The target is a DUF932 domain-containing protein, or possibly one domain of it: MPKWLVRLEGEKFDLEDLPSLLCSPKHTVIEEDGLYYLESSDFDSLGSAYEVREHAIAIIKMLNGAMKLYIPSFRGVYEGGVTMIEEDGRRHHYVYLEGSIELRSKVSANLTVTTSNNTQQTDSLPSTIESWISLAKADTAVADALHFFRENTWISLYKVYEIISGDVGGQQAIIKKGWATKHSLSRFTQTAQSKAALGDLARHAANKFKPPAQPMSIQEAESLVRGIMLSWLSSKT

The starting binder is a nanobody, numbered sequentially along its chain: QVQLVESGGGLVQAEGSLRLSCLVSGDTSNAVIMGWYRQAPGKQREFVARINKKGILSYADSVRGRFTISKDNSKKTLYLQMGSLQPEDTAVYYCRLILLGEYWGQGTQVTVSS

Structure prediction before any mutation:
């Protein structure tokens, strides 16, 4: 049975945290010679590099959302190729060009993959990141919220709020649970609706919607929505 | 509220030693990663050393064997013992904590003279 690794690419600062935050049998990030690789038990049932790549892209999307929620400065990682390791240790590398041609030249490299040092972890308890990925796999509302939160636009933050509000029984439920104050939610929704109306106004010219007296910055909105999201995810576990 | 305060920096000659301390205030019982980073003039901030919640240590290749990270939970202090210092180790050293978000100290200057 071959082993599958998926290369992760991105800023080194972002990549360096992943081995410590994803180190369970379900999902592991390993570092080898300055390169970072995703392992997943989900790959064990897949039969091709293409299938592994498509599945890894889905995992990475959820990972990016979870990491952005966990560490607000996180910028994101992306798939950088697939490696198949035969039982005898031989490697086959599959490289995909951005949205174009799959170059599946079979490249055999006799590289011994050595997991760096004694960093093998056998923790049965999932990390916070792992738990959020598992929730996203089981609940499309969670997957969508993580995705939209990472986009970090007024429209996407408002969509996150709408998803959570719909899940828990409305704005009043959020306030009653203590996840946000009525004042902060009013500032957020008025500002978000004003930003959306201004976009429509550019196309229609007749919209008389005006900004609130105390508009919320995008940074304040992200912080508010992040706090609500953290509380919401905690309530699901 | 979590706050990190570094200390122990200073001027030292090549081959010398320093011990940096990072005093942590606030509730950090759930910290996942504690670490040290550094930034030399005109360069990007870079990883130096880290300890995770399970006590697993990691080091940048450039400092492995010379630097030792440790923590004292009773004193809420993270340490970086730096030995065999070289001029290339000159930087501002930052303490970093990952605890549902990230927290940074203000930095402490380490200067290694030749």
């Amino acid at each position: 049975m071959p082993k599958w690794l998926v290369r992760l690419e991105g800023e080194k600062f972002d990549l360096e945290d992943l081995p410590s935050l994803l180190c369970s049998p379900k999902h592991t990030v390993i570092e080898e010679d300055g390169l970072y690789y995703l392992e997943s038990s989900d790959f064990d049932s897949l039969g091709s590099a293409y299938e592994v790549r498509e599945h890894a892209i889905a995992i990475i999307k959820m990972l990016n959302g979870a990491m952005k929620l966990y560490i607000p400065s996180f910028r994101g990682v992306y798939e950088g190729g697939v490696t198949m390791i035969e039982e005898d240790g031989r490697r086959h590398h599959y490289v995909y060009l951005e949205g174009s041609i799959e170059l599946r030249s079979k490249v055999s490299a006799n590289l011994t993959v050595t997991t760096s040092n004694n960093t093998q972890q056998t923790d049965s308890l999932p990390s916070t990141i792992e738990s959020w990925i598992s929730l996203a796999k089981a609940d499309t509302a969670v997957a969508d919220a993580l995705h939209f939160f990472r986009e970090n636009t007024w429209i996407s933050l408002y969509k996150v709020y709408e998803i959570i509000s719909g899940d828990v029984g409305g704005q009043q439920a959020i306030i009653k649970k203590g996840w946000a104050t009525k004042h902060s939610l009013s500032r957020f929704t008025q500002t978000a609706q004003s930003k959306a109306a201004l976009g429509d106004l550019a196309r229609h010219a007749a919209n008389k919607f005006k900004p609130p007296a105390q508009p919320m910055s995008i940074q304040e909105a992200e912080s508010l929505v992040r706090g609500i999201m953290l509380s919401w995810l905690s309530s699901k576990t | 509220q979590v706050q990190l305060v570094e200390s122990g920096g200073g001027l030292v000659q090549a081959e010398g030693s320093l011990r940096l301390s990072c005093l942590v205030s606030g509730d950090t019982s759930n910290a996942v990663i504690m670490g040290w980073y550094r930034q030399a003039p005109g360069k990007q901030r870079e990883f130096v050393a880290r300890i995770n919640k399970k006590g697993i240590l990691s080091y940048a290749d450039s400092v492995r064997g010379r630097f030792t990270i440790s923590k004292d939970n009773s004193k809420k202090t993270l340490y970086l013992q730096m030995g065999s210092l070289q001029p290339e180790d000159t930087a501002v050293y930052y303490c970093r904590l990952i605890l549902l978000g990230e927290y940074w100290g203000q930095g402490t200057q380490v200067t290694v003279s030749s």

All structures and binding outcomes here are computed estimates, and none has been measured.

The first trial changes the binder's Arg50 to Tyr, in CDR2. The predicted hold on the target is far looser. Arg50 forms a salt bridge with the target's Asp17 and a hydrogen bond to the backbone of target Glu16, whereas the variant cannot be placed reliably. Tyrosine carries no positive charge, so the loss of that pairing is a likely cause.

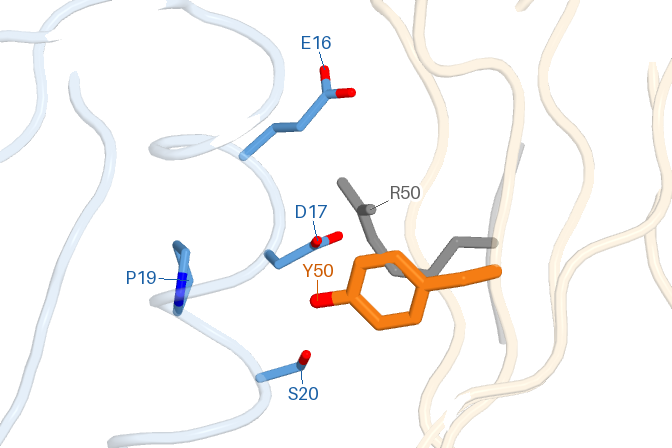
Arg50 to Tyr near target Glu16 and Asp17, with the old side chain gray, the new one orange and the target's residues blue. Only one of the repeated predictions is pictured each time, with dashes for its possible hydrogen bonds; the description keeps to bonds found in a majority of the models.

For Glu102 to Asp, in the binder's CDR3, predicted binding is much lower. Glutamate rests against the target's Ile71 and hydrogen bonds to its Ser73. With aspartate, no dependable complex emerges. The charge is unchanged but the chain is one carbon shorter, which suggests that reach matters here.

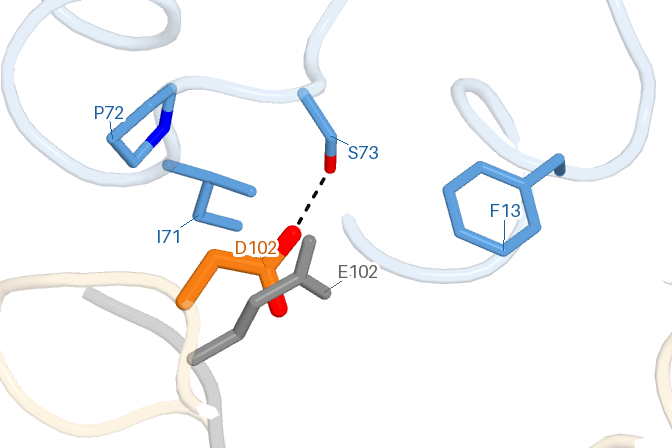
Glu102 to Asp beside target Ile71 and Ser73.

Relative to the template, the best design so far, Gly101 to Trp is predicted to bind far worse. This CDR3 glycine makes a backbone-to-backbone hydrogen bond with the target's Tyr70, and the variant's position is uncertain. Glycine permits close approach and unusual backbone angles, either of which a bulky ring could prevent.

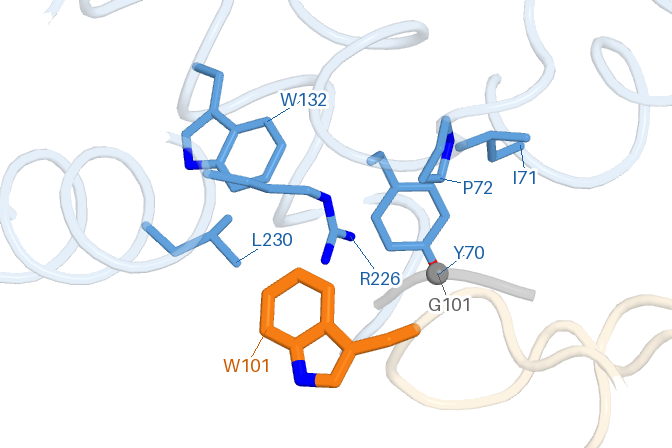
Gly101 to Trp near target Tyr70, Ile71 and Pro72.

Changing Leu100 to Trp, also in CDR3, greatly loosens the modelled hold. Leucine nestles against the target's Tyr70, Trp132 and Leu230, while its backbone hydrogen bonds to target Arg226. Tryptophan yields no trustworthy arrangement. It is hydrophobic too, but may be too large for this patch.

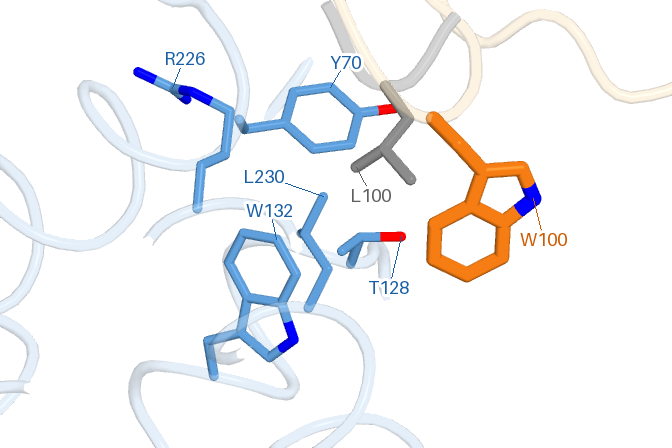
Leu100 to Trp among target Tyr70, Trp132, Arg226 and Leu230.

With Leu100 to Val, computed binding is much lower. The binder again has no well-defined position on the target. Valine is shorter and branches next to the backbone, so it may fall short of the surface that leucine covers. Taken with tryptophan, it suggests that shape matters as well as hydrophobicity.

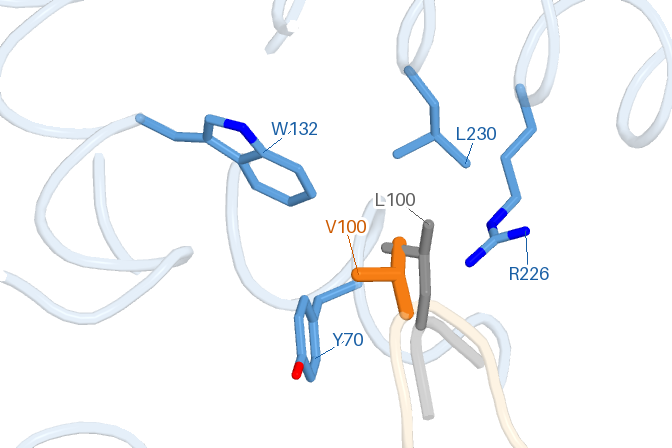
Leu100 to Val facing target Tyr70, Trp132 and Leu230.

The next trial combines Arg50 to Leu, Arg96 to Tyr and Leu100 to Met, and is predicted to bind far worse than the template. In the template, both arginines pair with the target's Asp17, and Arg96, in CDR3, also lies against target Phe13. The variant removes both charges and reshapes the hydrophobic contact at position 100. Its placement is unreliable, and no single replacement can be blamed.

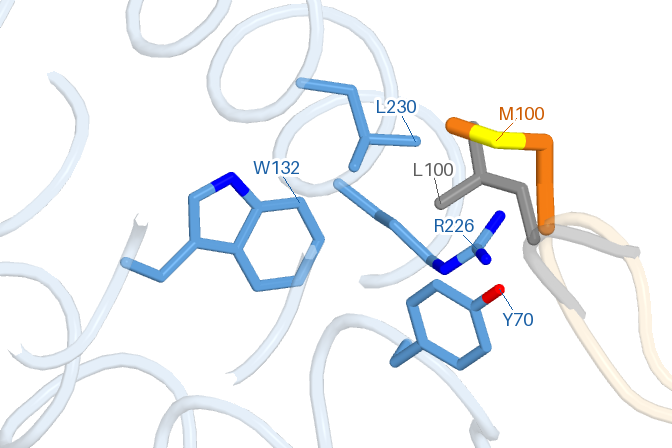
Leu100 to Met near target Tyr70, Trp132 and Leu230, with the variant laid onto the earlier design's pose.

Changing Arg96 to Asp makes the expected hold far looser. The model no longer settles on a complex. Aspartate would put a negative charge near the target's Asp17, where arginine supplies a positive one, and it offers little surface to target Phe13. Both differences plausibly contribute.

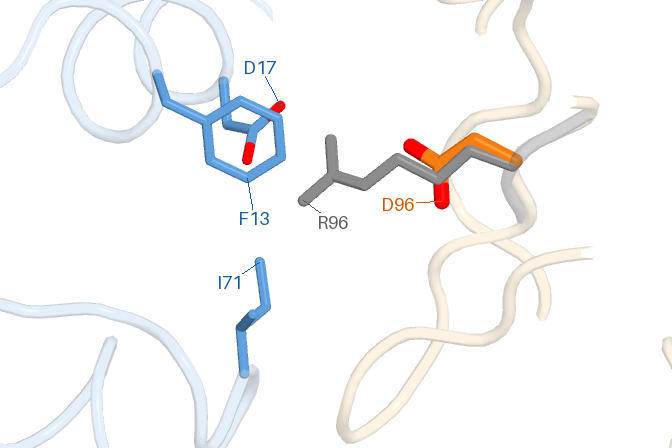
Arg96 to Asp near target Phe13 and Asp17, with the variant laid onto the earlier design's pose.

For Gly101 to Leu, predicted binding is much lower. As with tryptophan, there is no credible bound arrangement to inspect. Even a medium-sized side chain seems to interfere where the binder's backbone meets that of the target's Tyr70.

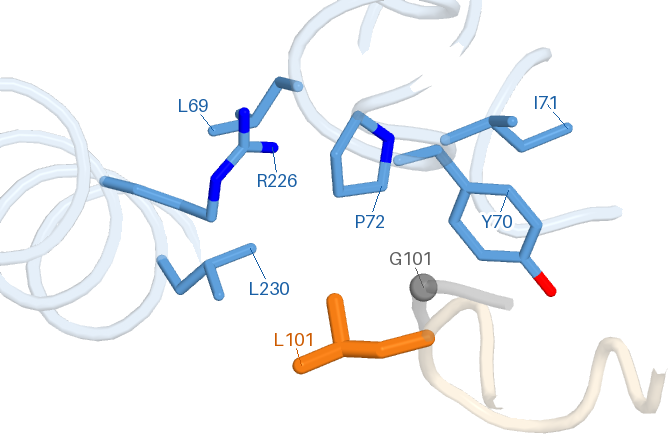
Gly101 to Leu beside target Tyr70 and Ile71.

Relative to the template, Ser58 to Lys, in CDR2, is predicted to bind better. Serine has no consistent contact with the target, while the longer, positively charged lysine forms a salt bridge with the target's Glu31. That pairing probably outweighs the packing lost between binder Lys54 and target Asp123. Lys58 joins the template.

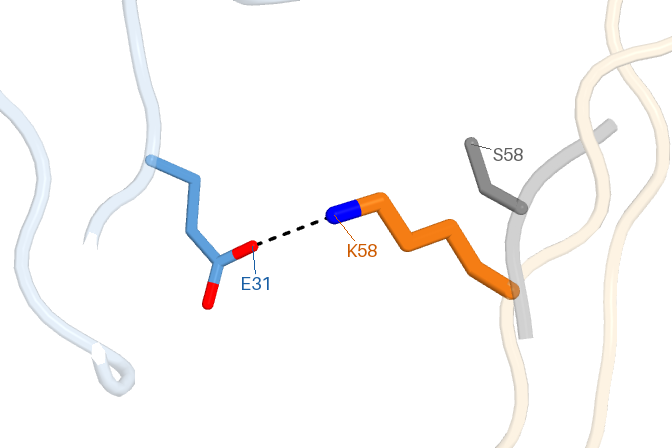
Ser58 to Lys with target Glu31.

Changing Arg96 to Gly leaves the computed hold far looser. Without a side chain, this position can neither pair with the target's Asp17 nor cover its Phe13, and the binder's placement becomes uncertain. Glycine brings no opposing charge, so losing arginine's contacts may be harmful enough even without repulsion.

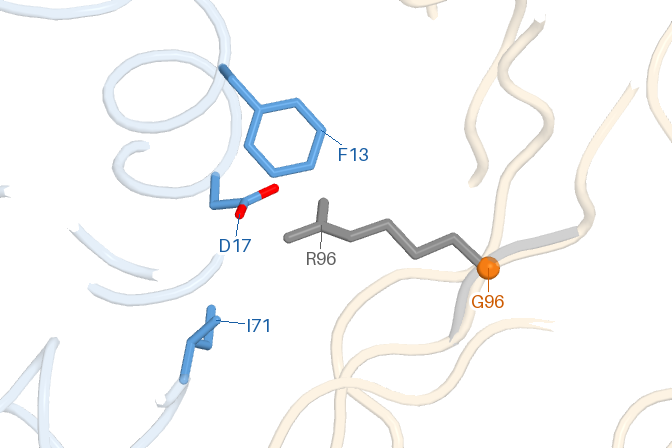
Arg96 to Gly near target Phe13 and Asp17, with the variant laid onto the earlier design's pose.

For Ile98 to Val, in CDR3, predicted binding is higher. Isoleucine touched the target's Tyr70 and Ile71 in the starting design, but in the current template it meets only Ile71. Valine contacts both. Trimming a carbon may let the loop sit more snugly while keeping its hydrophobic character. Val98 is carried forward.

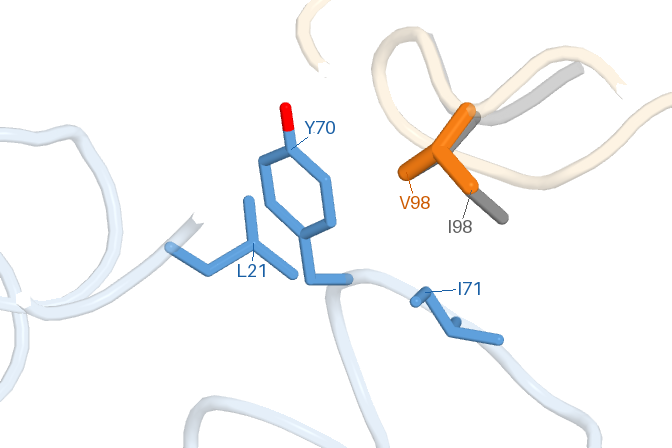
Ile98 to Val beside target Tyr70 and Ile71.

Against this template, Leu100 to Gln is expected to bind far worse. The backbone at position 100 now hydrogen bonds to the target's Tyr70, and glutamine keeps both that bond and the packing against Tyr70. It loses leucine's contacts with target Trp132 and Leu230, however, and binder Arg96 no longer rests on target Phe13. A polar amide seems poorly suited to this hydrophobic patch.

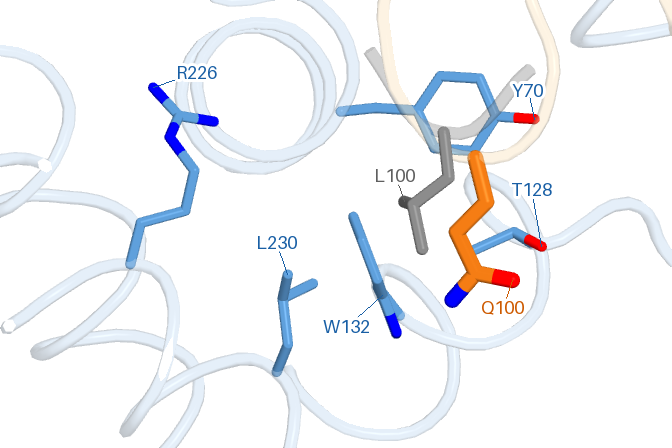
Leu100 to Gln among target Tyr70, Trp132 and Leu230.

The next trial combines Lys54 to Arg and Ile56 to Thr, in CDR2, with Leu99 to Gln, in CDR3. The predicted hold is tighter. Lys54 only grazes the target's Cys23, Thr122 and Asp123. Arginine, whose broad charged tip can donate several hydrogen bonds, forms a salt bridge with Asp123, bonds to the backbone of Thr122, and both bonds to and lies against target Gln121.

Position 56 has no lasting contact before or after, and position 99 just brushes target Tyr70 in either form. Arg54 is therefore the likeliest contributor, although the trial does not isolate it. All three replacements enter the template.

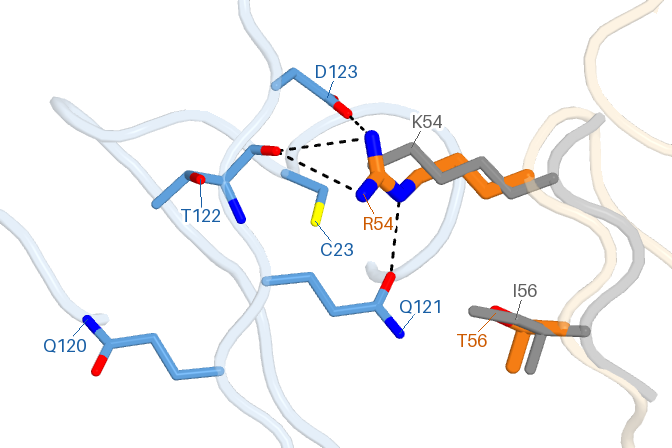
Lys54 to Arg and Ile56 to Thr near target Gln121, Thr122 and Asp123.

When Leu100 to Gln is made on the updated template, computed binding is lower. The drop is milder than before. Glutamine keeps the backbone bond to the target's Tyr70 and the contacts with Tyr70, Trp132 and Leu230, while binder Arg50 regains its bond to the backbone of target Glu16. These contacts do not explain the decline, though partly burying a polar amide may carry a cost.

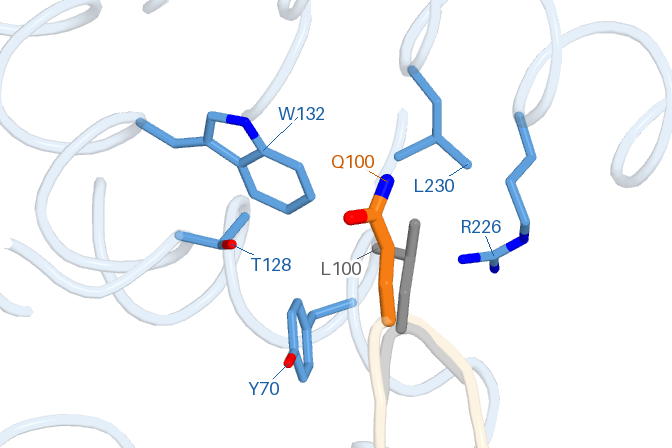
Leu100 to Gln near target Tyr70, Trp132, Arg226 and Leu230.

Relative to the template, Val98 to Gln is predicted to bind far worse. Valine sits against the target's Tyr70 and Ile71, whereas the variant finds no convincing position. A longer, polar chain probably fits badly on a surface that accommodates isoleucine and favors valine.

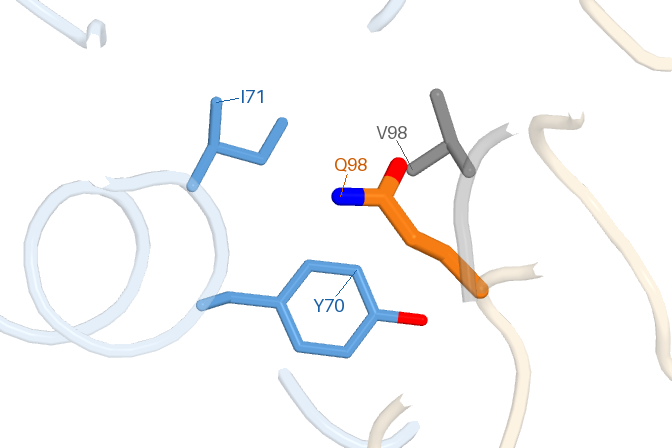
Val98 to Gln beside target Tyr70 and Ile71.

Changing Lys58 to Leu loosens the modelled hold. The salt bridge with the target's Glu31 disappears, and leucine makes no persistent contact in its place. Binder Arg50 again picks up its bond to the backbone of target Glu16, apparently without compensating. Since serine also fares worse than lysine, the positive charge looks like the useful feature, and Lys58 stays.

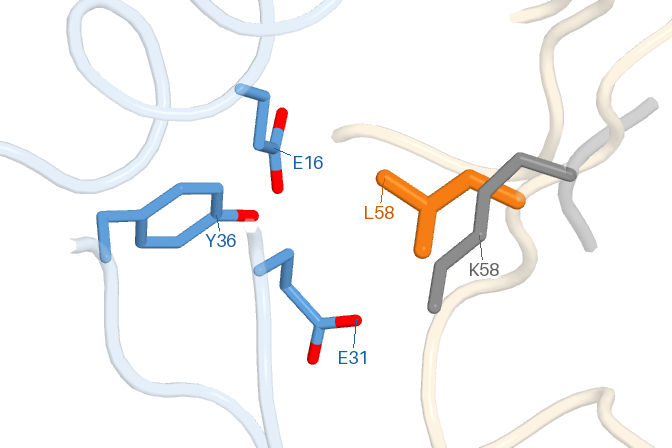
Lys58 to Leu near target Glu31.

The best design overall carries Lys54 to Arg, Ile56 to Thr, Ser58 to Lys, Ile98 to Val and Leu99 to Gln. It has a confidently modelled interface and is predicted to bind far better than the starting nanobody.

Its sequence is: QVQLVESGGGLVQAEGSLRLSCLVSGDTSNAVIMGWYRQAPGKQREFVARINKRGTLKYADSVRGRFTISKDNSKKTLYLQMGSLQPEDTAVYYCRLVQLGEYWGQGTQVTVSS

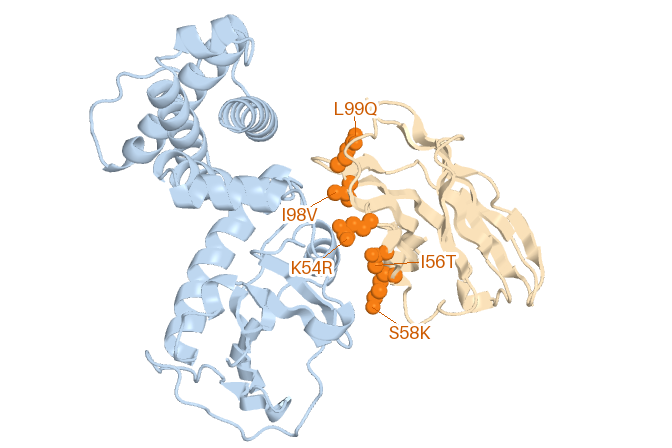
The whole final complex, with the target pale blue, the binder pale orange and the side chains that differ from the start as orange spheres.

Against this target, the predictions favor a closely fitted CDR3. It needs a compact hydrophobic residue, Val98, against the target's Tyr70 and Ile71, and Leu100 against target Tyr70, Trp132 and Leu230. Gly101 allows the backbones to meet, and Glu102 has the length to reach target Ser73. Nearby, binder Arg96 pairs with target Asp17 and shares target Phe13 with the framework's Tyr37 and Trp104. Binder Val32, Ile33 and Asn52 together meet the target's Asp17, Ser20 and Leu21, though none of these binder positions was varied.

In CDR2, the predictions favor long, positive side chains: Lys58 for the target's Glu31 and, less certainly, Arg54 for its Gln121 to Asp123 loop. Arg50 also seems worth keeping, even though its starting contacts are not steady in the best design. The changes they disfavor are removing the positive charge at binder positions 50, 58 or 96, putting a polar side chain at 98 or 100, resizing Leu100, adding bulk at 101 and shortening Glu102.